The surface in play here is the edge of a β-strand on the target, together with the loops and the short helix beside it. The target is a GH18 domain-containing protein from the bacterium Alistipes sp. An66; the GH18 family is best known for its chitinases. The binder is a 68-residue miniprotein that lays one of its own strands along that exposed edge and sets a helix over the neighboring loops.

The target sequence: MITSCAKDAMEPQVDAAVVSTTRAYGDKTPKVMAYIEVNDTNPLNAMLYRMDGEPFIDIVTIFAANIRANGTEPQLWLNDNVTKILVPDAGSTTTGHYKYVQPIRQDGGKVLMTILGDHQRVGVANLTEANQEKFAEILAWAVEEYQLDGIDFDDVHI

The starting binder: MDDDDDDVIRVSIYLLNKEGDPVLLRPTFYDEDELEEFFEMLEKLIEEQGIDFEIVVVDDDTRERDFE

Structure prediction before any mutation:
């Protein structure tokens, strides 16, 4: 049942103002996605653009991590700037994703990490079945480790 | 991924506030109603922020260049 969501989705509650005046952050349409090239741009810039006191940008993509070959296996590779955004210093709760990802998520945004496909050698389409599964496990680990909301696969860049 | 559909509208928009804090927006629209709603929201953003924006509309994604 998808609910049917329906029963509640259209008006989670018929409490006074829920349907008529209040929108949860993230319910606006269309969704706005910002592409943040972290070599040049602070991801927190996304939070600076506000409409009616709410963030205008719903989805922030951290551009970009790479898939690379390490011998015969895929690996996720982060340059220094992406590492600064995602990887806290040892023991820190104020660096890495704590500083650059969590504020966006707490503001209601979704944060994705873009995987730059290897235009020549290593990409998802080129992996063996075993290596596809291995890479998917690496990405699942990264989502959890870096406190992300997901992964963006996009070869189209600025 | 929707930017691979043959009927989608892709627009790249740079927003740049006075402090030079850019964001690149890459919306994808499936019809003219979504396009119109997006630009209505964008106008509201520009008015409420009270800052100068430069909007550059690009039909394709050619900013990454092939390097030899």

In the target, V32 to E37 form the strand, N45 and L48 sit in the helix, and Y49 to D52, F56 and I57 lie in loops. The binder's strand 2 (around D21 to P27) pairs with the target strand, its strand 1 (around L15 to N17) meets Y49, and its helix 2 (around E34 to Q49) covers the loops. All the structures and all the outcomes below are computed, not measured: they are predictions from a structure prediction model, presumably reasonable guesses, and no experiment has tested them. Each candidate is made from the best design so far, and replaces it only if it ranks better.

What happens with L to W at position 45, on helix 2? This candidate ranks far worse, so the starting design stays in place. The leucine nestles against the target's Y49, R50 and F56. With tryptophan, the model no longer settles on a binding arrangement it trusts. A likely reason is size: the bulky ring may not fit where leucine did.

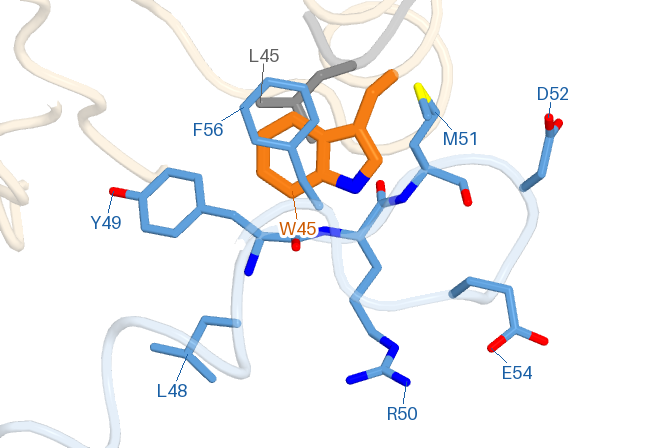
L45W, with the old side chain in gray, the new one in orange and target residues including Y49, R50 and F56 in blue, the variant laid onto the earlier design's pose. Each close-up shows one of several predicted models, with close polar atoms joined by dashes; only those that persist from model to model count as bonds in the text.

How does M to Q at position 41 fare, one helical turn earlier? It ranks about the same, and the best design so far does not change. The methionine rests on the target's K28, P30 and M51. Glutamine gives up that greasy contact but gains a hydrogen bond to K28, and the polar gain may roughly offset the loss.

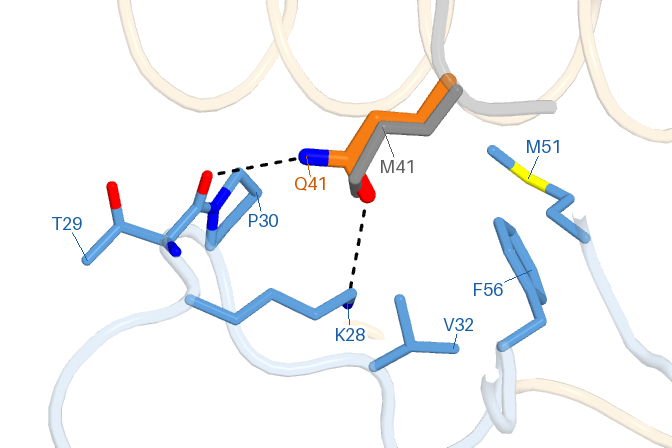
M41Q, shown with the target's K28, P30 and M51 among the residues drawn.

Strand 1 carries a leucine at position 16, at the margin of the interface. What does L to E do there? The candidate ranks better and becomes the best design so far. Contacts offer little explanation, since both side chains only graze the target's Y49. Perhaps a charged residue simply suits this marginal spot better than a greasy one.

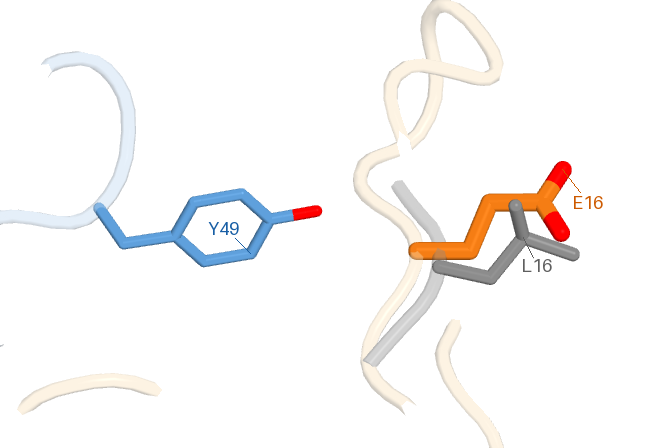
L16E, shown with the target's Y49.

Near the start of helix 2, E34 lies at the fringe, close to the target's P30. Would E to W at position 34 change much? It ranks worse, and the L16E design is kept. The tryptophan does lean on P30, where glutamate made only glancing contact, and the binder's T28 picks up contact with M33. So the model sees more contact and still predicts a poorer binder; the contacts don't say why.

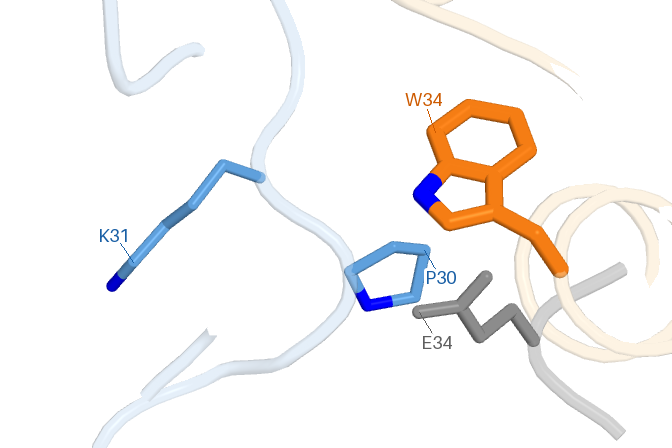
E34W, shown with the target's P30 and K31.

Farther along the same helix, E48 touches the target's M51, and its side chain hydrogen-bonds to the backbone of D52, despite sitting near that residue's matching negative charge. What about E to Y at position 48? This candidate ranks worse and is set aside. Tyrosine removes the charge clash and touches both M51 and D52, but the hydrogen bond disappears. Elsewhere, L45 gains contact with M51 and Q49 with Y49, while M41 loses M51. The missing hydrogen bond probably matters more than the added contact.

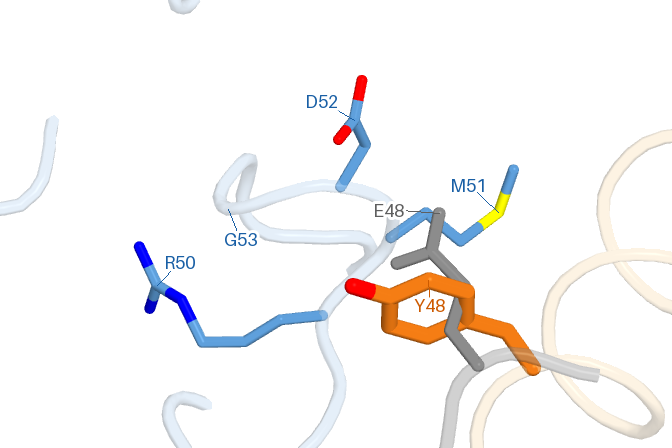
E48Y, shown with the target's R50, M51 and D52 among the residues drawn.

And F to Q at position 38, where helix 2 faces the target strand? The result ranks worse, leaving the best design so far as it was. Phenylalanine sits against the target's V32; glutamine touches P30 instead. The binder's E37 also gains P30, while M41 loses M51. Swapping an aromatic side chain for a polar one probably weakens the greasy contact with V32.

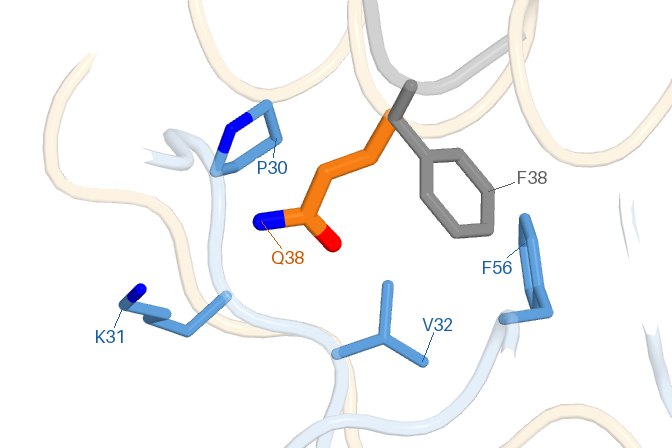
F38Q, shown with the target's P30, K31, V32 and F56.

In the middle of strand 2, L25 points at a greasy patch made of the target's V32, A34, F56 and I57. Does L to V at position 25 matter? Hardly: the candidate ranks about the same and is not carried forward. The shorter valine keeps V32, A34 and I57 but lets go of F56. Meanwhile the binder's T28 gains contact and hydrogen bonds with K31, and V23 loses N45. Valine is still greasy, which may be why so little changes.

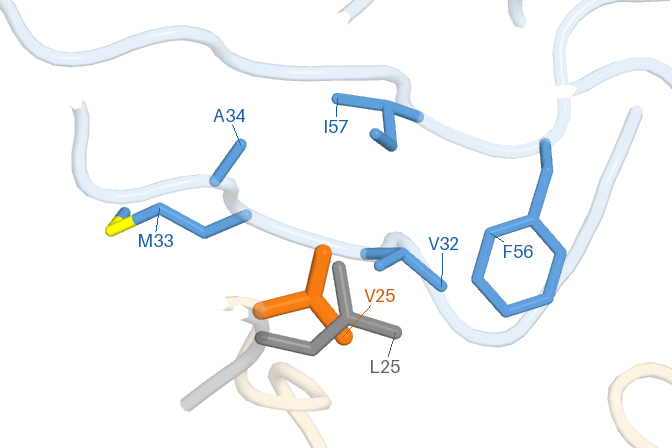
L25V, shown with the target's V32, A34, F56 and I57 among the residues drawn.

Back on strand 1, N17 uses its backbone to hydrogen-bond with the target's Y49, and its side chain rests on the same residue. What if N becomes D at position 17? The candidate ranks far worse, and the L16E design remains the best so far. The model finds no binding arrangement it can stand behind. The two side chains are close in size, so the new negative charge is the likelier culprit.

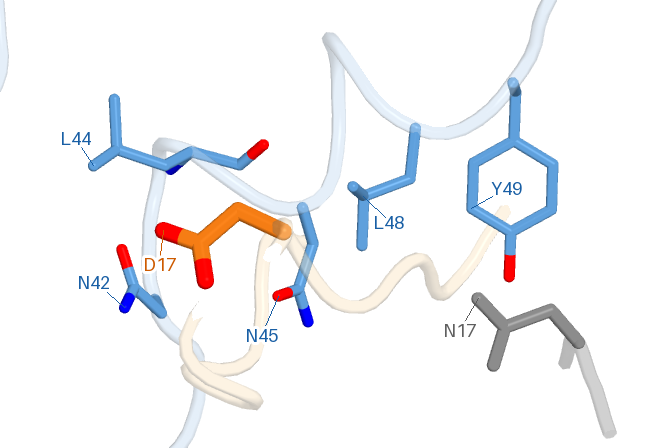
N17D, shown with target residues including N45, L48 and Y49, the variant laid onto the earlier design's pose.

Does a longer acid behave differently, with N to E at the same position 17? No: it too ranks far worse, and it is dropped. Once again the contact with Y49 gives way to a complex the model cannot place reliably. With both acids ranking so low, a negative charge here looks like the shared problem, though that remains an inference.

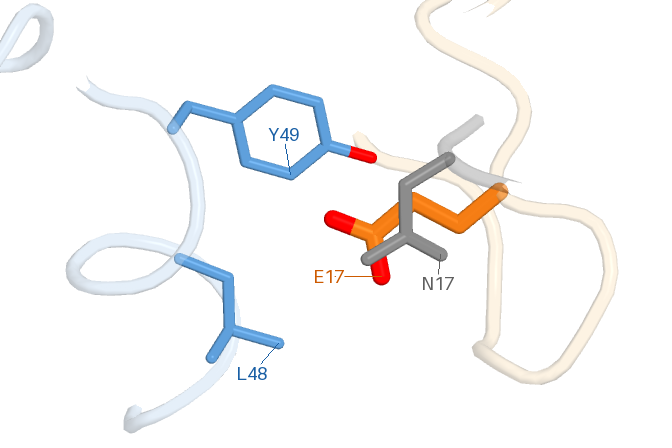
N17E, shown with the target's L48 and Y49, the variant laid onto the earlier design's pose.

P27 sits near the end of strand 2, beside the target strand but without lasting contact. What does P to Q at position 27 bring? This one ranks better, so the best design so far now carries both L16E and P27Q. The glutamine side chain hydrogen-bonds to the backbone of the target's K31 and M33 and rests against V32. A polar side chain that can hydrogen-bond probably puts an idle position to work.

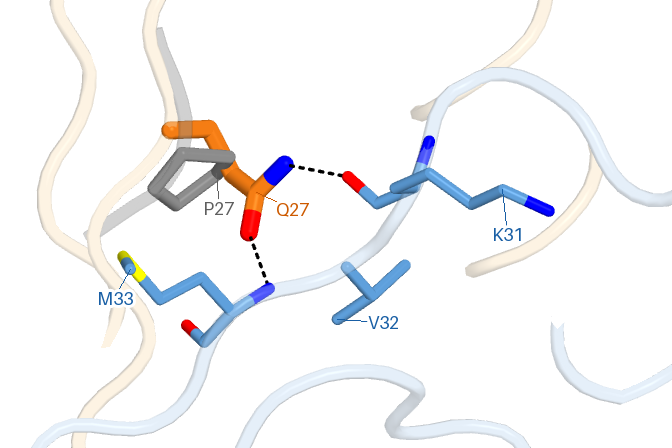
P27Q, shown with the target's K31, V32 and M33.

At the start of strand 2, D21 touches the target's N45 and L48, and its backbone hydrogen-bonds to Y49. Can the charge be reversed, D to K at position 21? The candidate ranks about the same, so the aspartate stays. Lysine keeps every one of those contacts. The charge of the side chain seems to count for little here, perhaps because the hydrogen bond comes from the backbone.

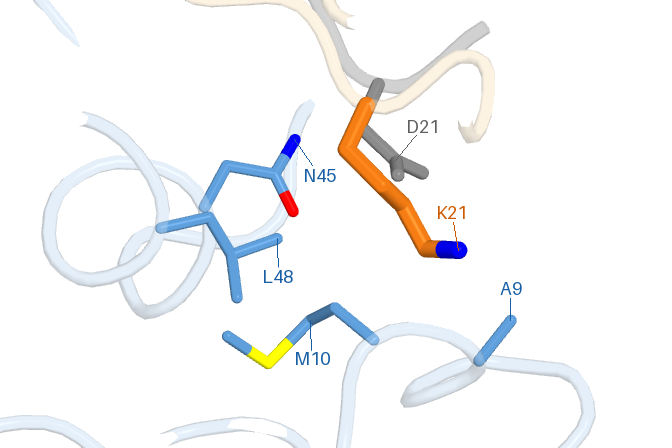
D21K, shown with the target's A9, M10, N45 and L48.

How much rests on L15, the strand 1 leucine that sits against the target's Y49? L to A at position 15 puts it to the test, and the candidate ranks far worse. The best design so far is unchanged. Alanine has no lasting contact with the target at all, probably because it is too small to cover Y49 as leucine does.

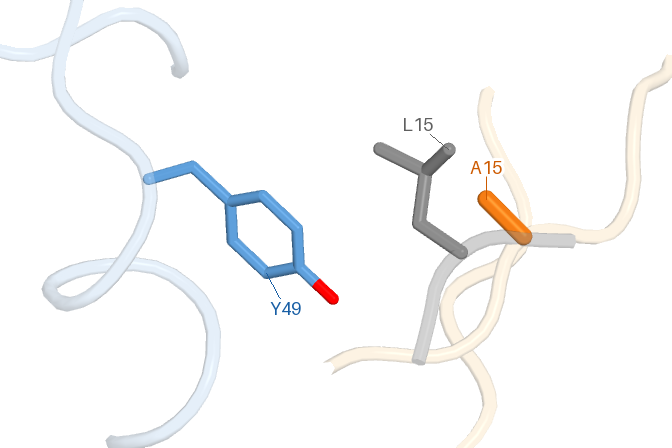
L15A, shown with the target's Y49.

V23, on strand 2, contacts the target's Y49 and I57. Does a larger greasy residue help, V to L at position 23? It ranks about the same and is not kept. Leucine holds both contacts and adds A34, N45 and A46. M41 also gains F56, and the binder's F67 gains a backbone hydrogen bond to N66. Against that, D21 loses N45, L25 loses I57, and Q49 loses its hydrogen bond to the backbone of L48. The gains and losses may cancel out.

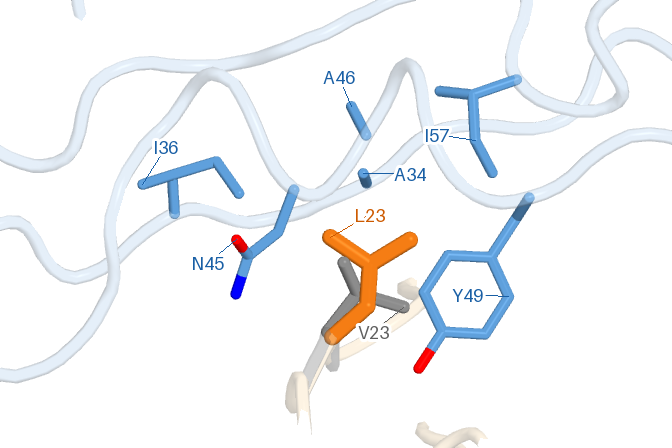
V23L, shown with target residues including A34, N45, A46, Y49 and I57.

Position 15 comes up again, this time L to R. What does a long, charged side chain do? It ranks far worse, and the leucine stays. The model has no trustworthy placement for this candidate. Alanine lacked size; arginine has size but carries a charge. Together they suggest that Y49 needs a side chain that is both large enough and greasy.

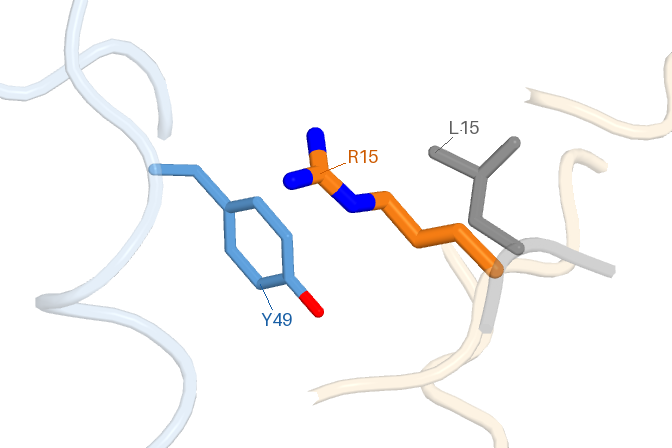
L15R, shown with the target's Y49.

L24 lies on strand 2, where its backbone pairs with that of the target's Y35. What comes of L to E at position 24? The candidate ranks better, and the best design so far now holds L16E, P27Q and L24E. The backbone pairing survives, but the new glutamate sits near the like-charged E37, and D21 loses N45. None of this accounts for the gain; a polar side chain may simply suit the position.

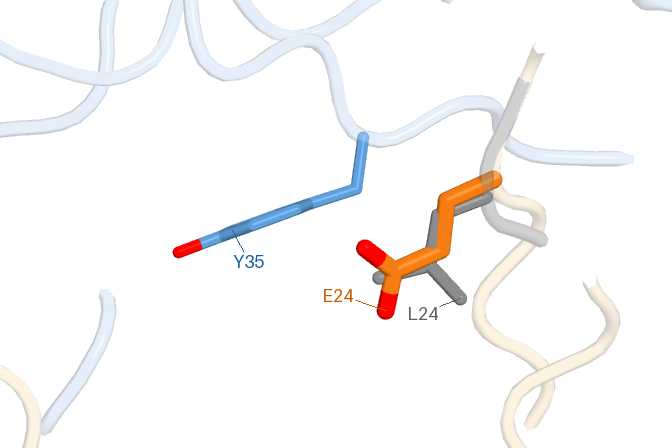
L24E, shown with the target's Y35.

On helix 2, L42 rests on the target's F56. How does L to S at position 42 do? It ranks worse and goes no further. Serine makes only fleeting contact with F56, and E48 loses M51, while E16 gains a backbone hydrogen bond to Y49. Serine is small and polar, so it is probably a poor partner for an aromatic ring.

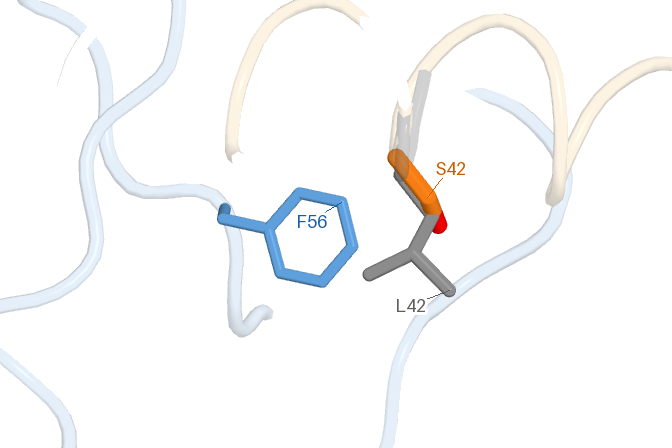
L42S, shown with the target's F56, the old binder laid onto the new pose.

Position 48 returns with E to Q. Does losing the charge but keeping a similar shape make a difference? It ranks about the same, so the glutamate remains. Glutamine keeps the hydrogen bond to the backbone of D52 and adds one to D52 itself, but contact with M51 goes, as does Q27's with V32. Next to the weaker tyrosine, this suggests that the hydrogen bond to the D52 backbone is the feature to keep.

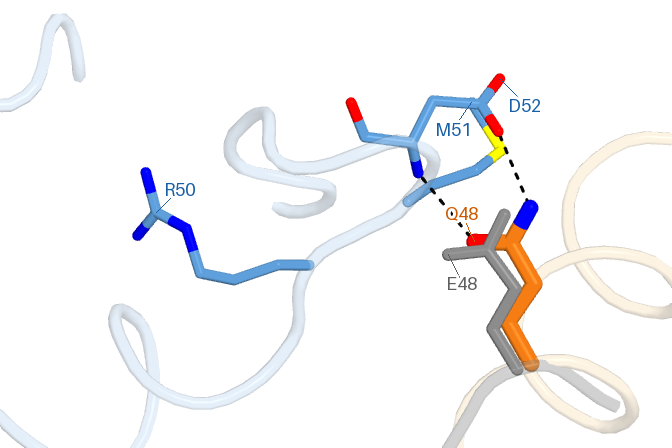
E48Q, shown with the target's R50, M51 and D52.

One residue along the helix, Q49 reaches the target with a side chain that hydrogen-bonds to the backbone of L48 and R50. What does Q to A at position 49 cost? The candidate ranks worse, and the glutamine stays. Alanine cannot make those hydrogen bonds and has no lasting contact of its own, which is the probable reason.

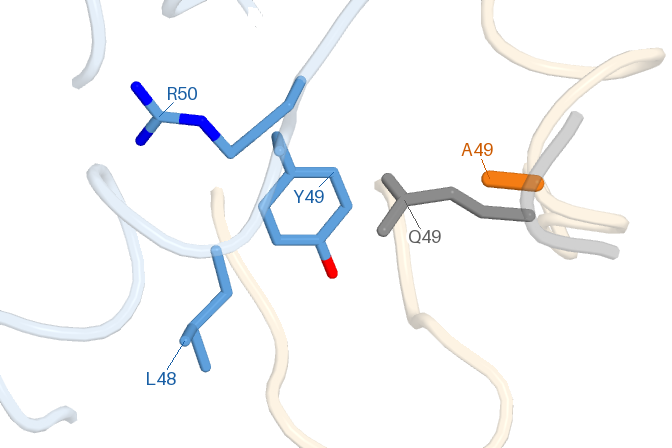
Q49A, shown with the target's L48, Y49 and R50.

The overall best is therefore the design with L16E, P27Q and L24E, which is predicted to rank far better than the start: MDDDDDDVIRVSIYLENKEGDPVELRQTFYDEDELEEFFEMLEKLIEEQGIDFEIVVVDDDTRERDFE

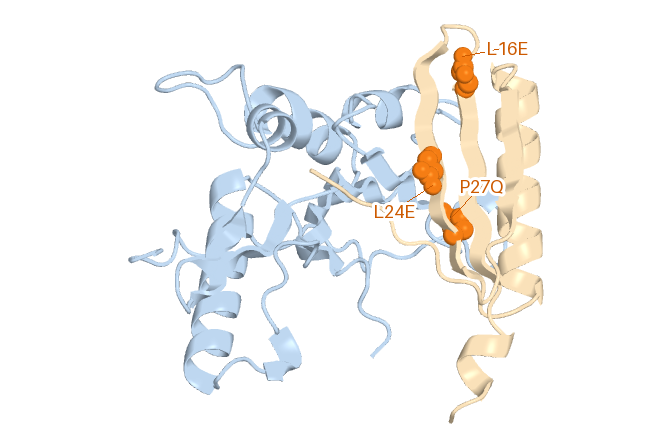
The whole final complex, with the target in pale blue, the binder in pale orange and the side chains that differ from the start as orange spheres.

What does this target want from a binder? The predictions favor a strand paired with the target's V32 to Y35 edge and a greasy grip on Y49 and F56. Leucine at 15 matters most clearly, since both alanine and arginine rank far worse there. Leucine is also favored at 45 and 42, and phenylalanine at 38, though each was tested against only one alternative. Positions 23 and 25 accept either valine or leucine.

Around the greasy core, the predictions favor side chains that hydrogen-bond to the target's backbone: glutamine at 27 and 49, and glutamate or glutamine at 48. Glutamate is preferred over leucine at 16 and 24, for reasons the contacts leave open. Positions 21 and 41 tolerate the one change tried at each.

As for what to avoid, the predictions warn against an acid at 17, alanine or arginine at 15, and tryptophan at 34 or 45. More contact is not a reliable guide by itself: tryptophan at 34 and tyrosine at 48 both add some and still rank worse.